The target is an antitoxin from an unclassified Chloroflexota bacterium, possibly just one domain of that protein. Its site is mostly helical, with some loop residues, and mixes hydrophobic and charged side chains.

Target sequence: MTGEDFDELVKLLRDLRRKTGILAELFPVVSLWQREFTSEQKRAIKDVDEAWEKFHQKARVLGGLVD

Starting binder, a nanobody (VHH): QVQLQESGGGSVQAGGSLRLSCVASGSSFIILHADWYRQAPGKQRELVAGISLGGRTTYGDFVKGRFTISRDNAKNTVYLQMDSLKPEDTAVYYCAAFILFLDGSLRYYWGHGTQVTVSS

In silico complex, binder last:
């Protein structure tokens, strides 16, 4: 793993953590899952999902950090 | 703290079906991403299926359309529907998940496994 690869992984992890923080603030009563989400909640879920995929894909490429 | 508990394993004839469940229990969390893994004796653990918070799925090459992963967020449960089972599917099946706690922390958990046995 190169220094550039490590820097990219860190950037993706930071982006993921930022978006999960936003999601967590939008679900203040998490024990009450509901079928209908606000538009803000739906966007936060989508943003987390995209950030997760970027991080997960990069981690896989860099030597099996998945497992 | 979260605990993952698998269920639904057992013995079945080749060609049969099983449905595995993985229930996450605890307080103030969301399952961000969940996987099913399997491990047969003497073999390396391998990814069977994965599902994201948004519902995007991934499958191991050996699955070839026979298994379907799904999730029910209201029940904090992840499922693996296993159809057209073959003897080579015999393994211990593990649930694993990235859990987002509402305080912002992110942690990875493994279940204890459930045995699936497929006989000829």
């Amino acid at each position: 793993m190169t220094g550039e690869d490590f820097d990219e992984l860190v950037k993706l992890l930071r982006d993921l953590r930022r978006k999960t923080g936003i999601l967590a603030e939008l679900f203040p009563v998490v024990s009450l899952w509901q079928r209908e989400f606000t538009s803000e909640q739906k966007r936060a879920i989508k943003d987390v999902d995209e950030a997760w995929e970027k991080f997960h894909q990069k981690a896989r490429v860099l030597g099996g950090l998945v497992d | 703290q979260v605990q993952l508990q698998e269920s639904g394993g057992g013995s079945v004839q080749a060609g049969g079906s099983l449905r595995l469940s993985c229930v996450a229990s605890g307080s103030s969390f969301i399952i961000l991403h969940a996987d099913w893994y399997r491990q047969a004796p003497g073999k390396q653990r391998e990814l069977v299926a994965g599902i994201s918070l948004g519902g995007r799925t991934t499958y191991g090459d050996f699955v070839k359309g026979r298994f379907t992963i799904s999730r029910d967020n209201a029940k904090n449960t992840v499922y693996l529907q296993m159809d057209s089972l073959k003897p080579e599917d015999t393994a211990v099946y593990y649930c694993a998940a990235f859990i987002l706690f509402l305080d912002g922390s992110l942690r990875y958990y493994w279940g204890h496994g459930t045995q699936v046995t497929v006989s000829s």

Residues are numbered sequentially along each chain, not by an antibody scheme. Every structure and binding outcome here is a computed prediction, and none has been measured. Each mutant is made from, and compared with, the working design, meaning the best so far.

What does L106I do in the binder's CDR3?

Result: Predicted affinity is about the same, and the starting design stays. Leucine only grazes target L16. The isoleucine mutant cannot be placed reliably on the target, so contacts cannot explain the tie.

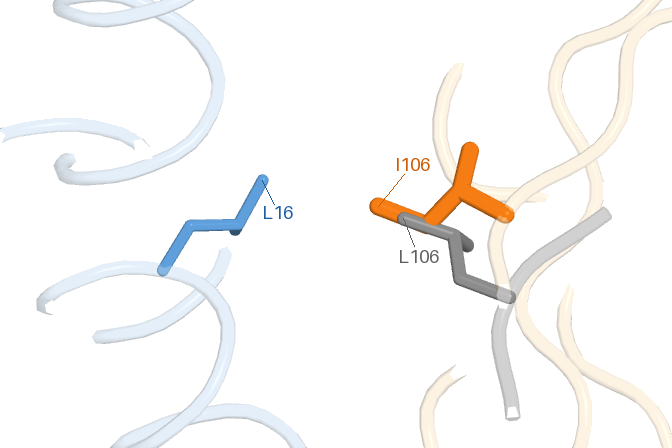
L106I beside target L16, with the old side chain gray, the new one orange and target residues blue. The close-ups each come from a single predicted structure, whose polar contacts are dashed; the text counts only contacts that most of the models share.

How does S52Y in CDR2 fare?

Result: It is predicted to boost binding and joins the working design. Serine hydrogen-bonds to target D49, whereas tyrosine lies against target D49, W52 and E53. Binder L53 gains a backbone hydrogen bond to D49, and binder F98 and L106 settle against target L16. The broad ring probably covers surface that serine cannot reach.

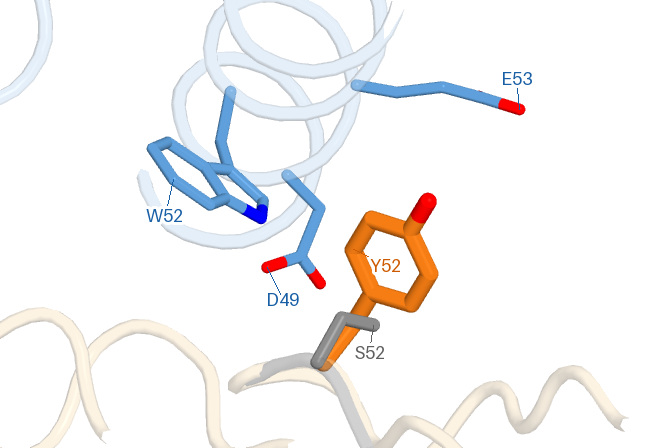
S52Y with target D49, W52 and E53.

What follows from Y52R at the same position?

Result: Predicted affinity is far lower, so tyrosine stays. Arginine might seem suited to the target's acidic D49 and E53, but no dependable complex emerges. The ring's fit against these residues and target W52 appears to matter more than opposite charge.

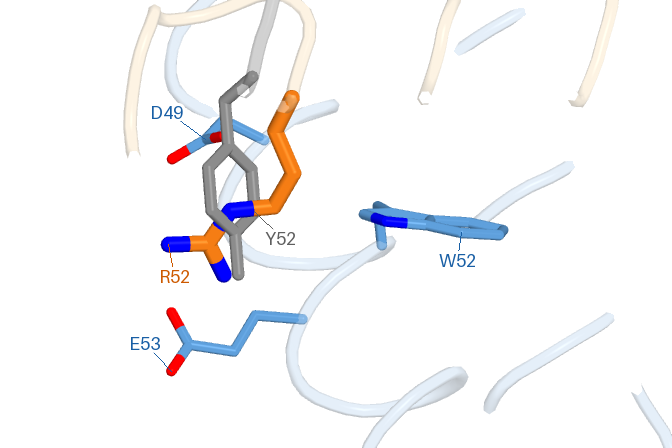
Y52R with target D49, W52 and E53.

In CDR1, what is the effect of I30N?

Result: Predicted affinity is higher, and the replacement is kept. Isoleucine rests on target L32. Asparagine keeps that contact, adds target V29 and hydrogen-bonds to its backbone. Elsewhere, binder Y37 gains a hydrogen bond to target H56 and binder Y108 meets target V66, while binder L32, L100 and L106 lose their packing with target V48, T20 and L16, respectively. The new hydrogen bonds may help outweigh those losses.

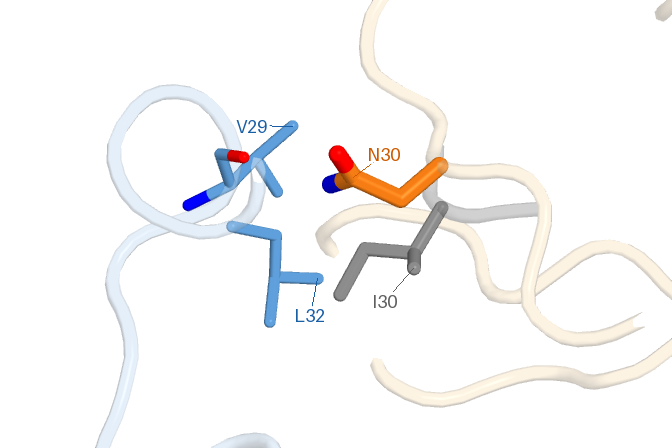
I30N with target V29 and L32.

What happens with Y108I in CDR3?

Result: This is predicted to diminish binding greatly, and Y108 remains. Tyrosine lies against target W52 and V66, while isoleucine keeps V66 but trades W52 for target D67. A shorter, branched side chain probably cannot reproduce the contact between aromatic rings.

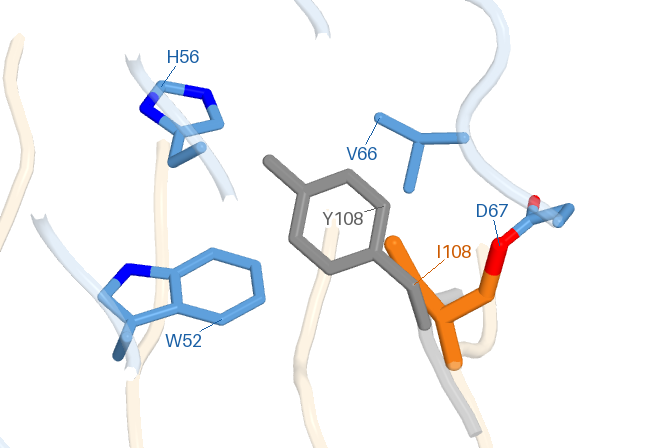
Y108I with target W52, H56, V66 and D67.

How does the design respond to L53K in CDR2?

Result: Predicted affinity is much lower, and the mutant is discarded. Leucine nestles against target L23 and I45 while its backbone hydrogen-bonds to target D49. With lysine, the binder's placement is uncertain, plausibly because a charge is unwelcome in that hydrophobic patch.

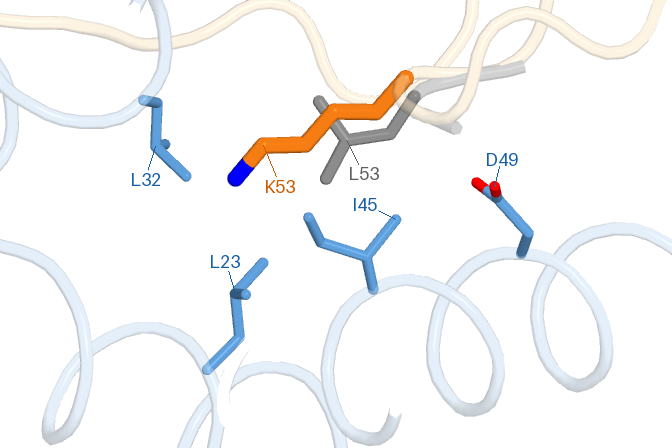
L53K, laid onto the earlier design's pose, with target L23, L32, I45 and D49.

What does F98A do in CDR3?

Result: Predicted binding hardly changes, so the working design keeps F98. Phenylalanine contacts target L16 and W52, and alanine retains only W52. Binder L32, L100 and L106 regain target V48, T20 and L16, respectively, but L106 leaves target R17 and T20, and binder Y37 loses its hydrogen bond to target H56. These shifts may cancel out.

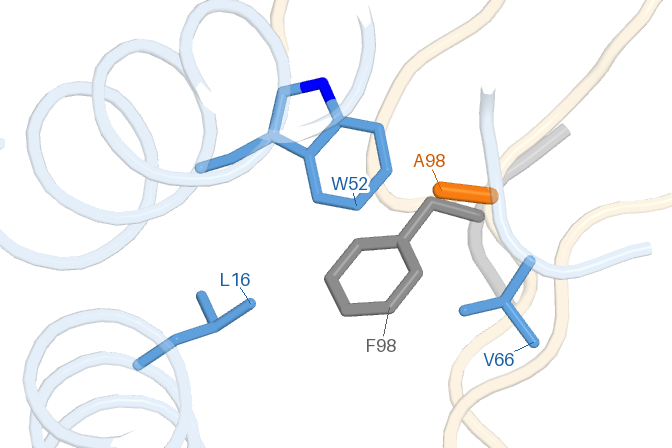
F98A with target L16, W52 and V66.

Back in CDR2, how does L53A fare?

Result: It is predicted to diminish binding sharply, and leucine stays. No reliable arrangement of the complex is found. Alanine adds no charge, so this mutant and L53K together suggest that leucine's hydrophobic bulk is needed against target L23 and I45.

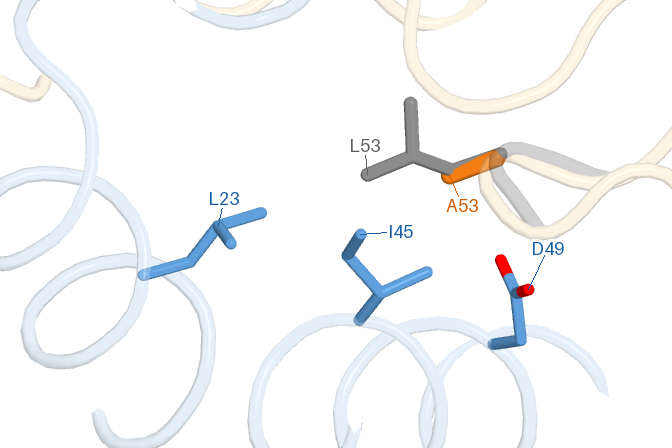
L53A with target L23, I45 and D49.

What comes of F98L in CDR3?

Result: Predicted affinity is far higher, and L98 enters the working design. Leucine keeps the contact with target W52 and gives up target L16, which binder L106 picks up as it leaves target R17. Unlike alanine, leucine preserves the hydrogen bond between binder Y37 and target H56. A medium-sized side chain may fit best, though the contacts do not fully explain so large a gain.

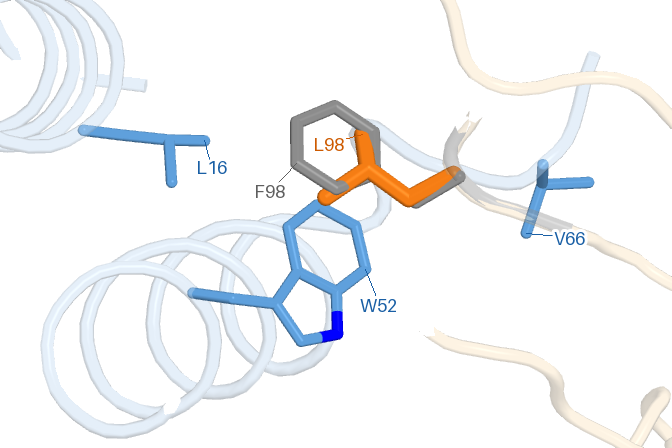
F98L with target L16, W52 and V66.

What is the effect of H33Q in CDR1?

Result: The replacement is predicted to diminish binding greatly and is dropped. Histidine both presses against target W52 and hydrogen-bonds to it, while the mutant has no trustworthy placement. Glutamine can also form hydrogen bonds, so the ring's shape is likely important.

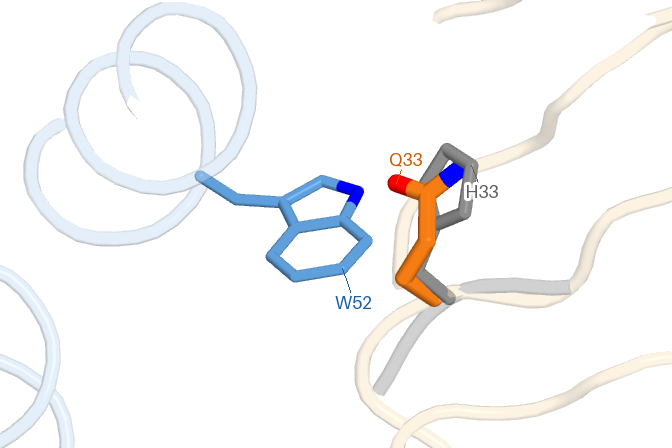
H33Q with target W52.

How does L106I in CDR3 fare in the current working design?

Result: Predicted affinity again holds level, and leucine remains. This time the mutant can be placed, with isoleucine keeping leucine's contacts to target L16 and T20 and adding target R17. Either hydrophobic shape seems adequate, and the added contact brings no clear benefit.

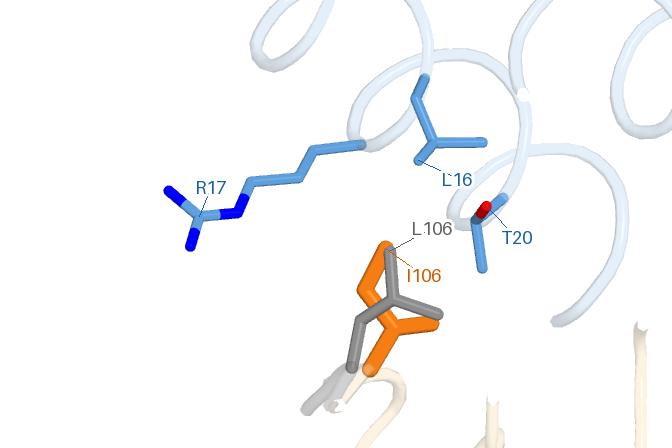
L106I with target L16, R17 and T20.

Nearby in CDR3, what does G104A do?

Result: Binding is predicted to stay much the same, so glycine is retained. It has no consistent target contact, and alanine merely brushes target A24, probably too lightly to matter.

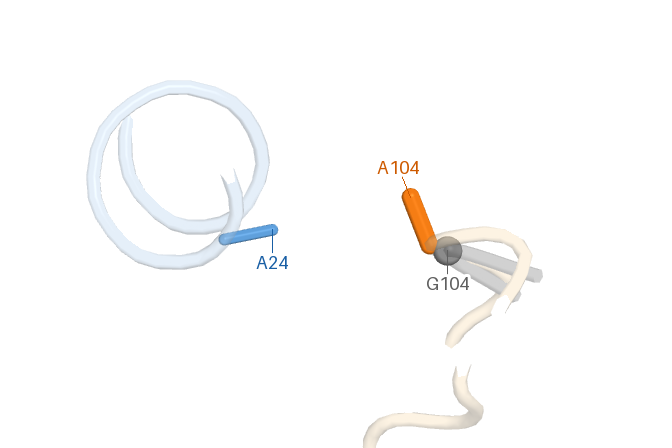
G104A with target A24.

What happens with L32S in the binder's CDR1?

Result: Predicted affinity is far lower, and leucine is kept. It lightly touches target T20, L23, L32, V48 and D49, whereas serine skims only V48. Such faint contacts do not readily explain the size of the drop. Leucine may fill space between the proteins or support the loop's shape.

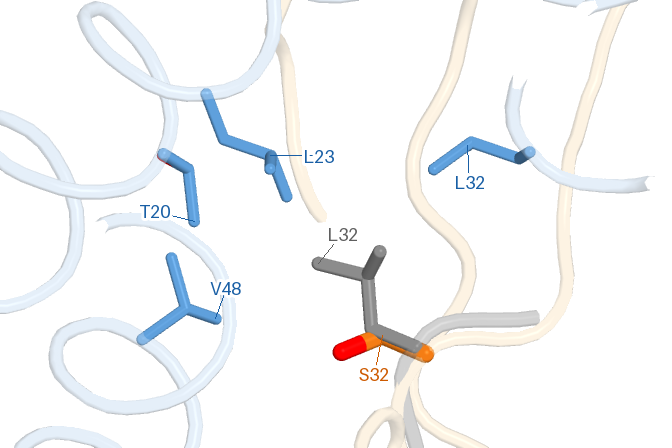
Binder L32S with target T20, L23, L32 and V48.

What does the charge reversal R107E do in CDR3?

Result: Predicted affinity is essentially unchanged, and arginine stays. Neither side chain makes lasting contact with the target, which may be why the charge matters little.

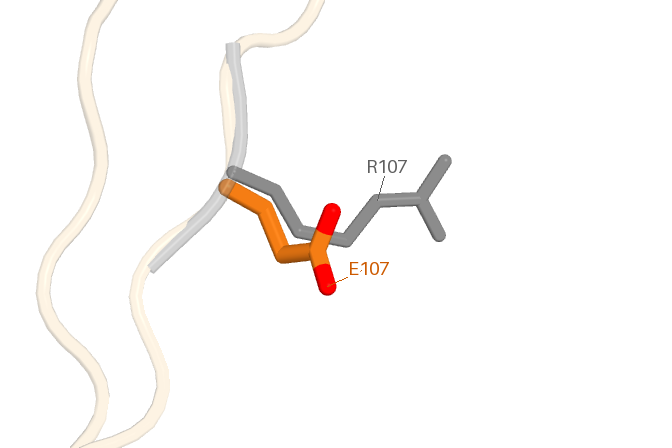
R107E, with no target residue close enough to draw.

How does S28F in CDR1 fare?

Result: It leaves predicted binding about where it was and is not adopted. Neither serine nor phenylalanine engages the target steadily, so the added ring apparently has no partner.

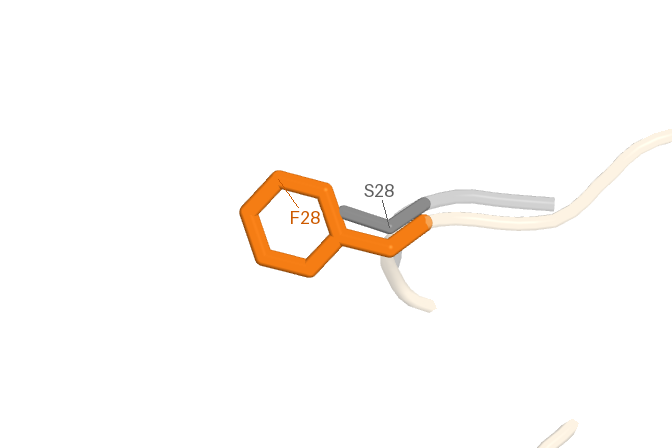
S28F, with no target residue near enough to show.

What follows from H33K in CDR1?

Result: Predicted affinity is much lower, so histidine remains. The lysine mutant cannot be positioned with confidence. As with glutamine, the likely cause is the loss of a ring that both packs against and hydrogen-bonds to target W52.

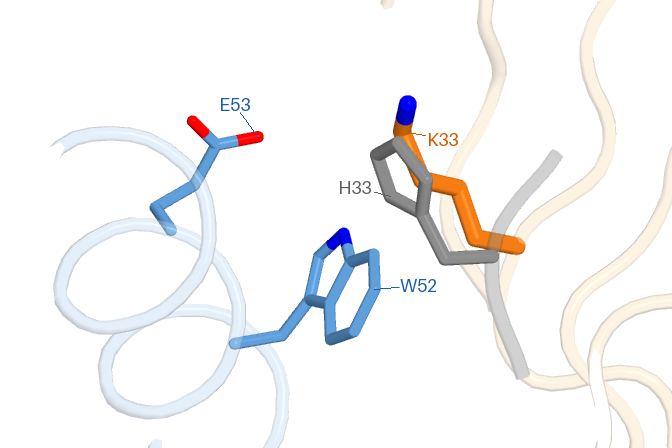
H33K with target W52 and E53.

The best design overall carries I30N+S52Y+F98L. Its interface is modelled with confidence, and its predicted affinity is far higher than that of the starting design.

Its sequence: QVQLQESGGGSVQAGGSLRLSCVASGSSFNILHADWYRQAPGKQRELVAGIYLGGRTTYGDFVKGRFTISRDNAKNTVYLQMDSLKPEDTAVYYCAALILFLDGSLRYYWGHGTQVTVSS

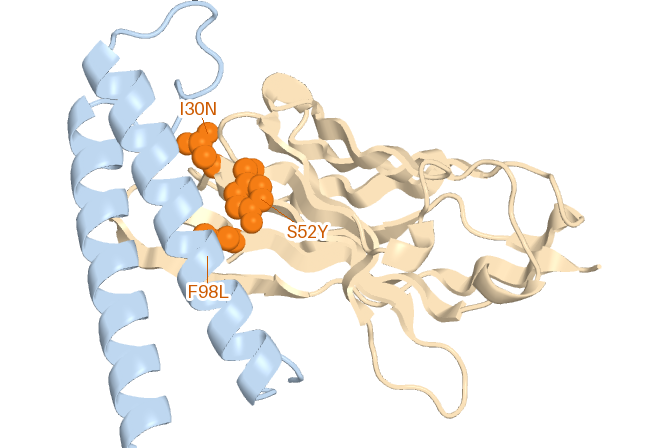
The whole final complex, with the target pale blue, the binder pale orange and the side chains that differ from the start as orange spheres.

The predictions favor a binder that surrounds target W52, using histidine at binder position 33, tyrosines at 52 and 108, and leucine rather than phenylalanine or alanine at 98. They also favor leucine at binder position 53, against target L23 and I45, and at binder position 32, despite its light contacts. Either leucine or isoleucine serves at 106, facing target L16 and T20.

Around this core, the favored design has asparagine at binder position 30, beside the target's loop residue L32. The backbones of binder L53 and G54 hydrogen-bond to target D49, binder R56 forms a salt bridge with target E53, and binder Y37 hydrogen-bonds to target H56, although no mutant tests positions 37, 54 or 56.

The predictions argue against putting a positively charged side chain at binder positions 33, 52 or 53, removing the ring at 33 or 108, or shrinking the leucine at 32 or 53. The replacements tried at 28, 104 and 107, which scarcely reach the target, offer no predicted gain.